# Designing a minibinder for an Acidobacteriota GntR family transcriptional regulator

Target: MIRHEHRRGPEMAEMFTLRPAGGPIWKQIEETIRRVISSRQLRAGDPVPSVRQLARTLSVTPNTVERAYQRLIAAGVLISRRGRGTFVAEIADAANSSGREQMLQEAAMRFAAMASAVGAPLDEAVNELEAAYRRLDDVSSAAQ

Starting binder: SFDVDKEAEEILEELKNSPKYKNQDPLHVAAYMLKKANKKNGGKLTNLQKIRLAMRLFPDEEFDAIDLALLMKKLKRYEDEDDDDFFADDDDD

A model of the two together, with the target as the first chain:
Amino acid sequence: MIRHEHRRGPEMAEMFTLRPAGGPIWKQIEETIRRVISSRQLRAGDPVPSVRQLARTLSVTPNTVERAYQRLIAAGVLISRRGRGTFVAEIADAANSSGREQMLQEAAMRFAAMASAVGAPLDEAVNELEAAYRRLDDVSSAAQ
Amino acid sequence: SFDVDKEAEEILEELKNSPKYKNQDPLHVAAYMLKKANKKNGGKLTNLQKIRLAMRLFPDEEFDAIDLALLMKKLKRYEDEDDDDFFADDDDD
């Protein structure tokens, strides 16, 4: 047993091995967090360091860590609890989704993100999604 | 009318000539440059113009839909803050 549960800051830094040639730093942070969750070094409900704490530990700007954290929150891997910090999403929410539900959730998040980026309100986005379903039906009907 | 290509070239020159952006996350730098460009254009840039400009500034970043949503959120956040605070560290507890 190399690590001790009552040590916090140094243990998190030891989980991150950032390489200058290993691609964008935010991506390495994201990949490391996913890995330590999948290997159960962090478990559902565990706190992760604040953006500022991790940025200091890794000697990177807070904006780099924020980008990684916000992408993990969008993916449902982390959850932000207002006034309490950021935590690993609960296993029931992340682990028990069917493959079908997970595929739909990921696609819906990418669609909602683009709709939000272009400034489309929800009702406009829903209308575009409904139109897309109709186009798929038209392709199927035209094949007859 | 707004010329995305001309604005991008001006911003790219500023990025080359100022070392203060080099160690910053490109998404954050893009947000700053878009805020400046929008202010220069009377606050009238559309979201599509902002997205096109960001993609022209950092083509190698290959910003995806999540990045673009975060970009727009940053732009909204920083329209309420002074320019001096854009790159400042948050030193609250």

Every structure and binding outcome here was predicted by computer, and none was measured.

## Around the target's A117, N63 and R67

With H28->R and I51->Y in the binder, predicted affinity fell sharply from that of the starting design, our first parent. In helix 2, H28 had hydrogen-bonded to the target's N63, and in helix 3, I51 had rested against its A117. Either larger side chain could have crowded the interface, but the mutant could not be placed reliably.

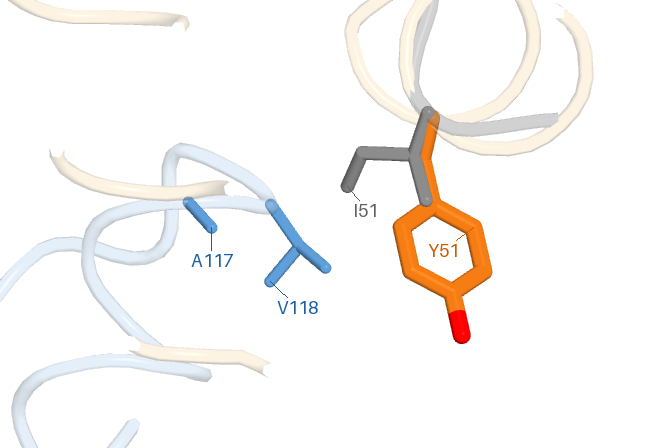
I51->Y near target A117 and V118, overlaid on the parent's pose, with the old side chain gray, the new one orange and target residues blue. The close-ups each come from a single predicted structure, whose polar contacts are dashed; the description keeps to bonds found in a majority of the models.

Following N47->R in helix 3, the binder was predicted to bind about as strongly as before. Asparagine had hydrogen-bonded to the target's A117 backbone and touched V118. Arginine also reached the S116 backbone and G119, but the extra reach brought no clear benefit, and the parent stayed.

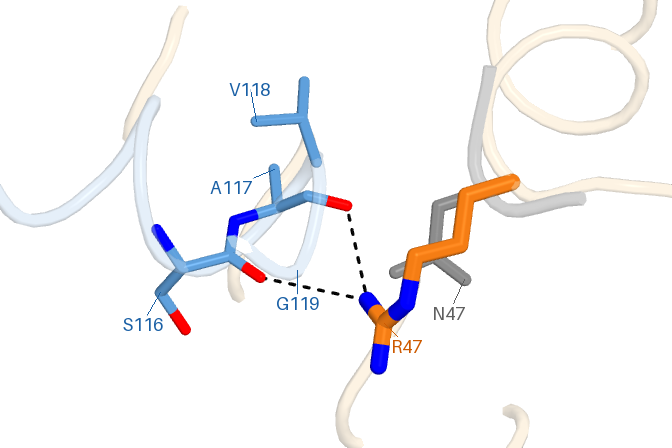
N47->R beside target S116, A117, V118 and G119.

Modelled engagement by the I51->Y, D67->P mutant waned steeply, leaving no credible pose. Besides repeating the tyrosine, it removed helix 4's salt bridges to the target's R67 and R71, and proline may also have distorted that helix.

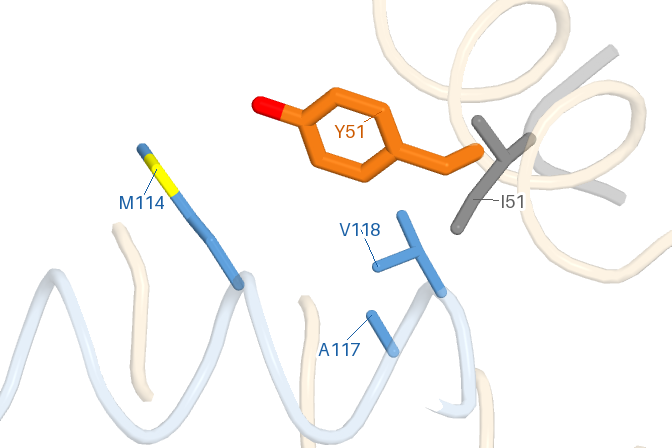
I51->Y near target M114, A117 and V118.

When the binder carried F63->Q and D67->A, its expected affinity plunged. F63, in the loop before helix 4, had only grazed the target's R67, while alanine could not replace D67's salt bridges. With no dependable pose, either loss remained suspect.

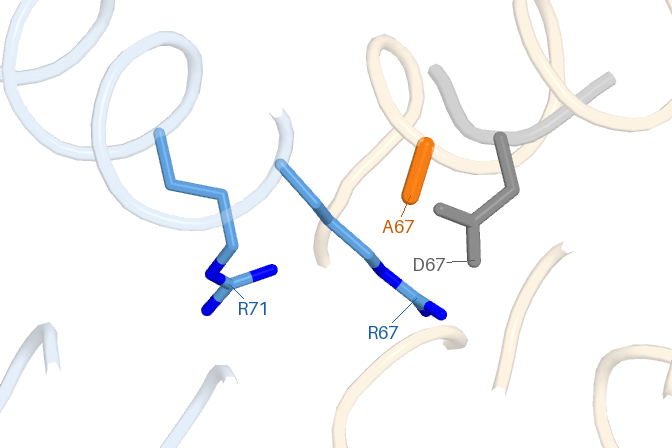
D67->A facing target R67 and R71.

After V4->L, Q24->M, H28->E and E61->D, predicted binding was far weaker. V4 in helix 1 had made no lasting contact, and loop residue Q24 had just brushed the target's T61 and N63. The likelier causes were replacing H28 and shortening the loop acid that paired with target R67, though the complex was too uncertain to tell.

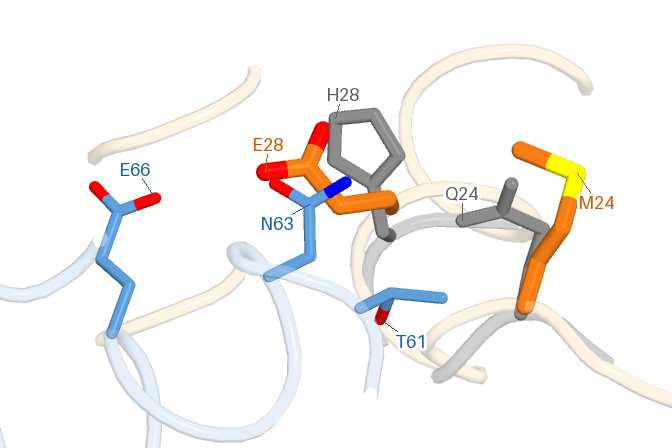
H28->E and Q24->M near target T61, N63 and E66, overlaid on the parent's pose.

## In and around the binder's helix 4

Computed engagement by the M55->E, E62->D mutant persisted essentially unchanged. Neither position, in helix 3 and the following loop, held on to the target before or after, which probably explained the tolerance. Neither mutation was kept.

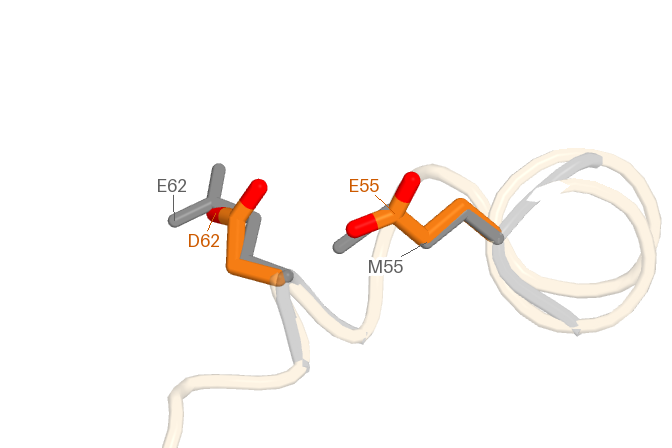
M55->E and E62->D, with no target residue close enough to draw.

With Q24->N, H28->Q, E61->K and A69->S, predicted affinity dropped steeply, and no trustworthy pose emerged. Lysine put a positive charge where E61 had paired with the target's R67. H28 was gone too, and serine made helix 4's contact with target A113 more polar, so no single mutation could be blamed.

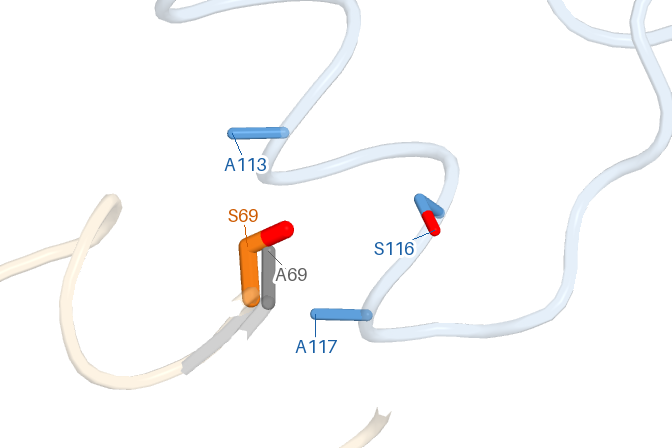
A69->S near target A113, S116 and A117, overlaid on the parent's pose.

Following N23->D, D64->I, A69->I and M72->I, the binder was expected to bind far more weakly. In the loops, N23 had skimmed the target's T61, and D64 had formed a salt bridge with its R71. The branched isoleucines may also have fitted poorly where A69 and M72 of helix 4 had met target A113 and A117. The model settled on no convincing arrangement.

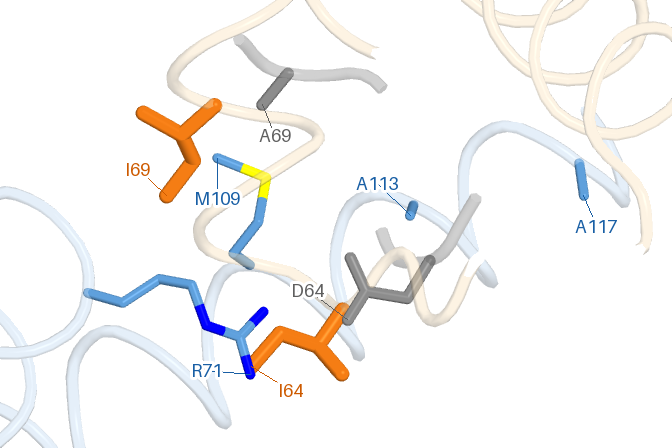
D64->I and A69->I near target R71, M109, A113 and A117.

Modelled engagement by the D25->S, A65->K mutant faded badly, and its placement was uncertain. Loop residue D25 had lain against the target's N63 and T64 and paired with R67, while A65, at the start of helix 4, had touched target M114. Lost charge pairing or lysine beside a hydrophobic surface could each have hurt.

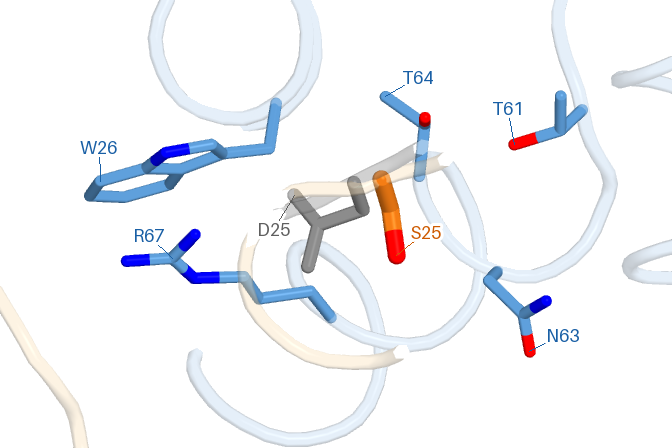
D25->S near target N63, T64 and R67, overlaid on the parent's pose.

When the binder carried A65->P, its predicted affinity rose. Proline kept the contact with target M114 and added one with R110. Its ring often suits a helix's first turn, so it may have steadied helix 4 while covering more surface. This mutant became the parent.

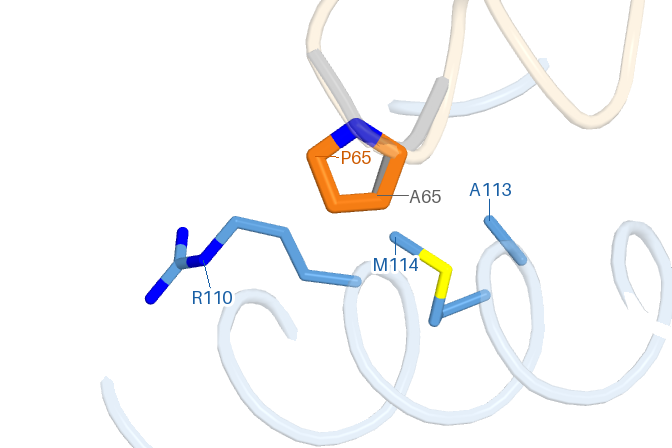
A65->P beside target R110, A113 and M114.

## The binder's tail and the edges of the site

After P26->S and D93->Y, the binder was predicted to bind more strongly, and both were carried forward. In helix 2, serine turned proline's glancing contact with the target's R67 into a hydrogen bond. Residue 93, at the tail's tip, made no persistent contact in either form. That pointed toward serine, although it was never tested alone.

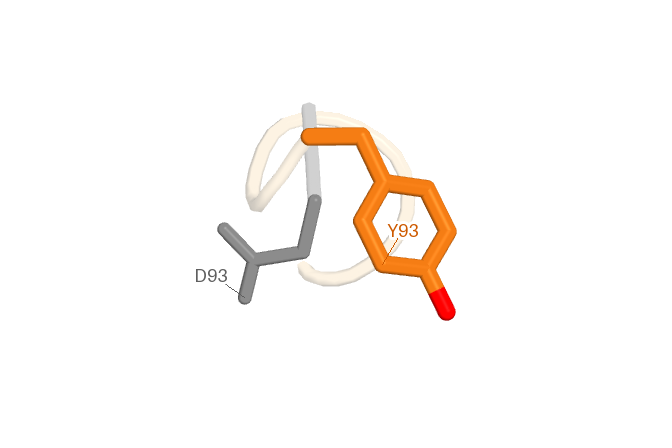
D93->Y, with no target residue near enough to show.

Computed engagement by the E14->I, L34->A, K74->I, D90->Q mutant intensified, making it the next parent. Positions 14 and 34, in helices 1 and 2, stayed clear of the target, and helix 4 gave up K74's salt bridge to target E66. In the tail, D90 had initially bonded to target R52 but was by now unengaged. Glutamine lay against the target's P62 and hydrogen-bonded to N63, including its backbone. Binder K73 also gained a hydrogen bond to target Q70, and L70 a contact with target R67, so the credit could not be assigned.

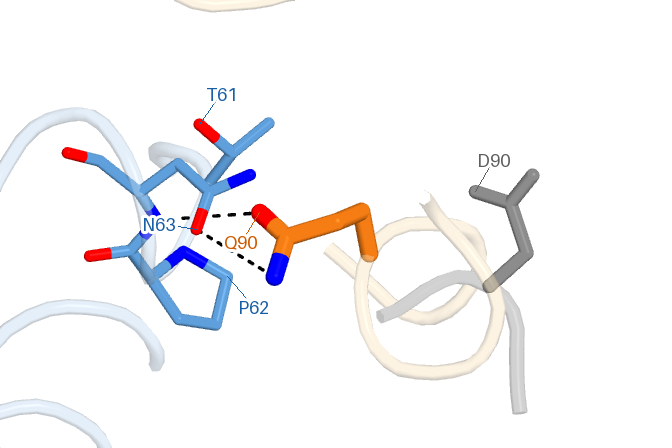
D90->Q beside target T61, P62 and N63.

With N47->R and A69->Y, expected affinity climbed, and both joined the parent. Arginine again extended to the target's S116 and G119. Tyrosine kept alanine's contact with A113 and spread onto S116, while binder L70 left target R67. Since arginine alone had been neutral in the starting design, the broad aromatic ring, or the pairing, plausibly made the difference.

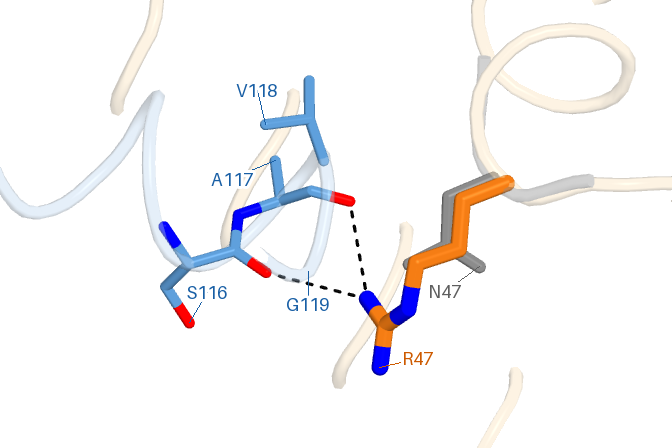
N47->R along target S116, A117, V118 and G119.

## The target's basic face

Following D25->M, predicted binding was far weaker, with no reliable pose. The loop aspartate had touched the target's N63 and formed a salt bridge with R67. Methionine offered bulk without charge, and because it came alone, it suggested that this position needed its small, acidic side chain.

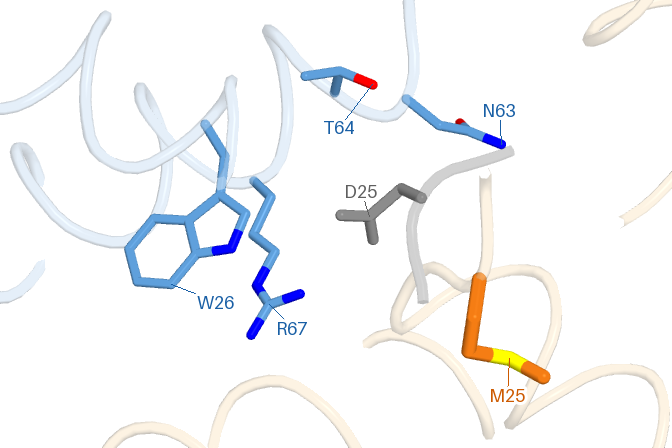
D25->M near target N63, T64 and R67, overlaid on the parent's pose.

Modelled engagement by the F63->E, F87->M mutant waned greatly. Glutamate lost F63's light touch on target R67, while residue 87 in helix 5 still only grazed target N63. Binder E62 found the target's K27, and L68 its A117, but R47, P65 and Y69 slipped from G119, M114 and S116, respectively. The binder had apparently shifted.

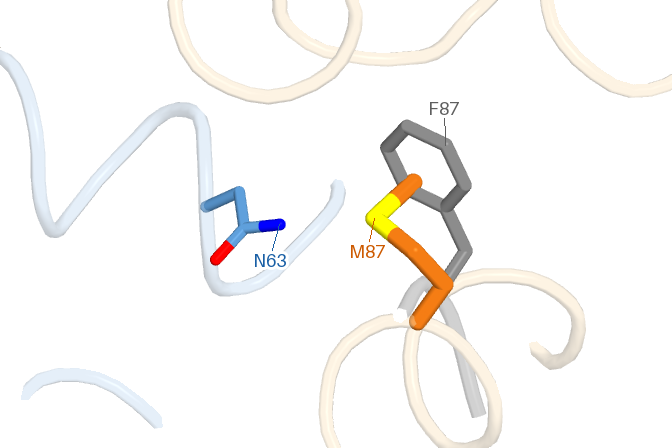
F87->M near target N63.

When the binder carried L27->F and D67->S, its predicted affinity fell a long way. In helix 2, phenylalanine leaned on the target's R67 as leucine had. Serine, however, traded the salt bridges to R67 and R71 for a hydrogen bond to R71, probably a poor substitute for charge pairing. Binder R47 also lost much of its hold, and new contacts from E62 and L70 did not compensate.

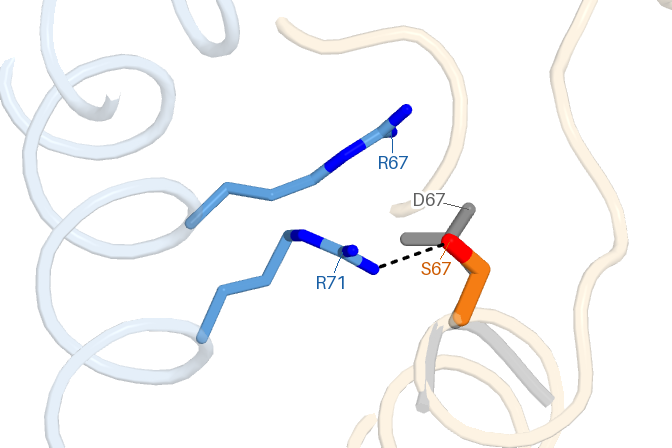
D67->S facing target R67 and R71.

After F63->D, the binder was expected to bind far more weakly. Aspartate brushed the target's R110 instead of R67. Binder E61 lost its salt bridge to R67, and R47 left target V118 and G119, although M72 reached S116. F63's own slight contact could not explain so large a drop. With glutamine and glutamate also appearing in much weaker mutants, the ring may have been holding its loop in shape.

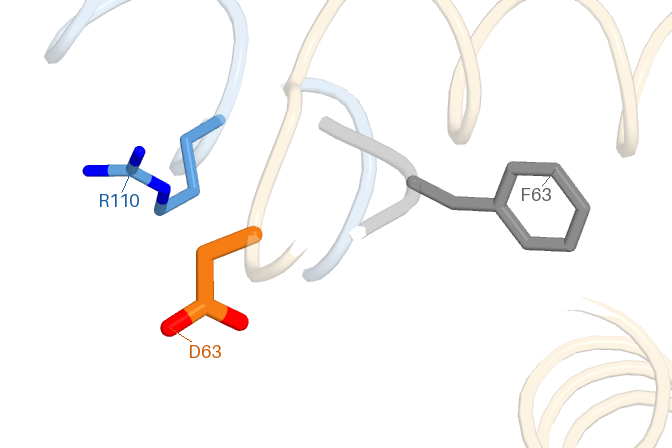
F63->D near target R110, with the parent overlaid on the mutant's pose.

Computed engagement by the D67->R, L70->Q mutant collapsed, and no convincing complex formed. Helix 4 now offered a positive charge to the target's R67 and R71, inviting repulsion. It had also lost the leucine that lay against target Q70, which may have contributed.

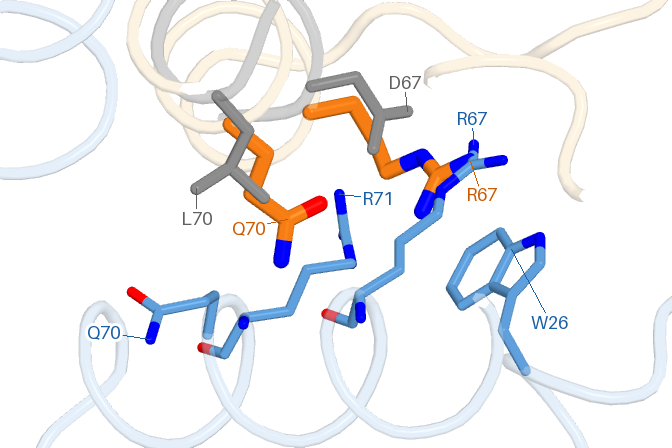
D67->R and L70->Q near target R67, Q70 and R71, overlaid on the parent's pose.

With D25->T, S26->K, R47->H and Y93->N, predicted affinity dropped heavily. Threonine still touched the target's R67 but without a salt bridge, and lysine lost serine's hydrogen bond to it. Histidine bonded to the target's A117 and G119 backbone but missed S116. In the parent, Y93 had by now settled against target A55, R56, V60 and P62. Asparagine let go, and binder Q90 lost its hold as well. Several anchors had gone together, and a new bond from Q24 to target N63 did not make up for them.

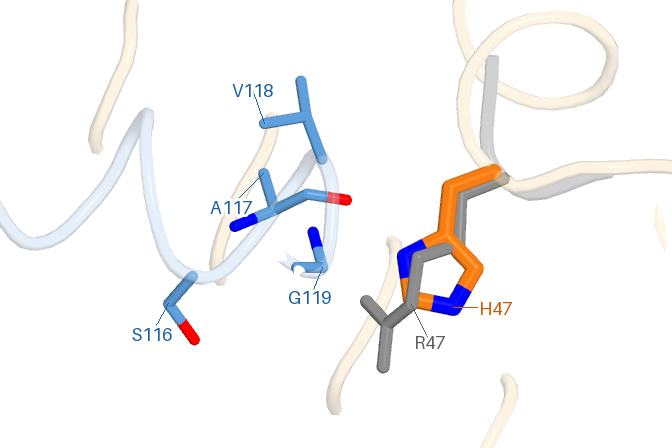
R47->H beside target S116, A117, V118 and G119.

## The whole interface

The best design was the parent that emerged from N47->R and A69->Y, also carrying E14->I, P26->S, L34->A, A65->P, K74->I, D90->Q and D93->Y. It was predicted to bind far better than the starting design, with a confidently modelled interface.

Final binder: SFDVDKEAEEILEILKNSPKYKNQDSLHVAAYMAKKANKKNGGKLTRLQKIRLAMRLFPDEEFDPIDLYLLMKILKRYEDEDDDDFFADQDDY

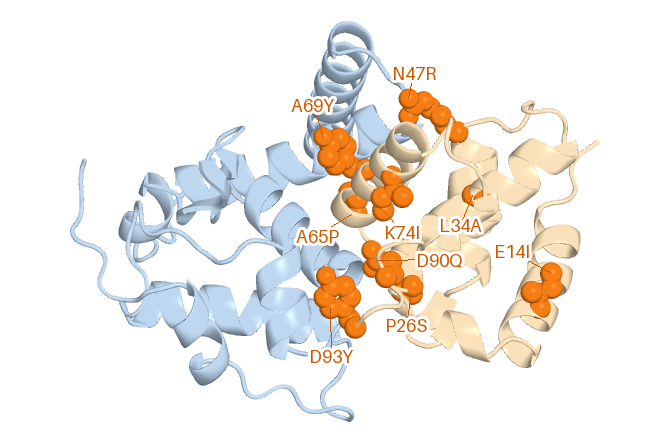
The final complex, with the target pale blue, the binder pale orange and the side chains that differ from the start as orange spheres.

Above all, the predictions favored acids facing the target's R67 and R71, supplied by binder D25, E61, D64 and D67, with S26 adding a hydrogen bond. Along the target helix from M109 to V118, they favored largely hydrophobic side chains: I51, P65, I66, L68, Y69 and M72. Around the target's N63, the preferred design offered hydrogen bonds from H28 and Q90, with aromatic Y93 nearby, though none of these was tested alone.

The predictions argued against neutral or positive replacements for D25 and D67, and against a polar residue in place of binder F63. Tyrosine at 51 and substitutions for H28 also looked risky, although they were only ever tried alongside other mutations.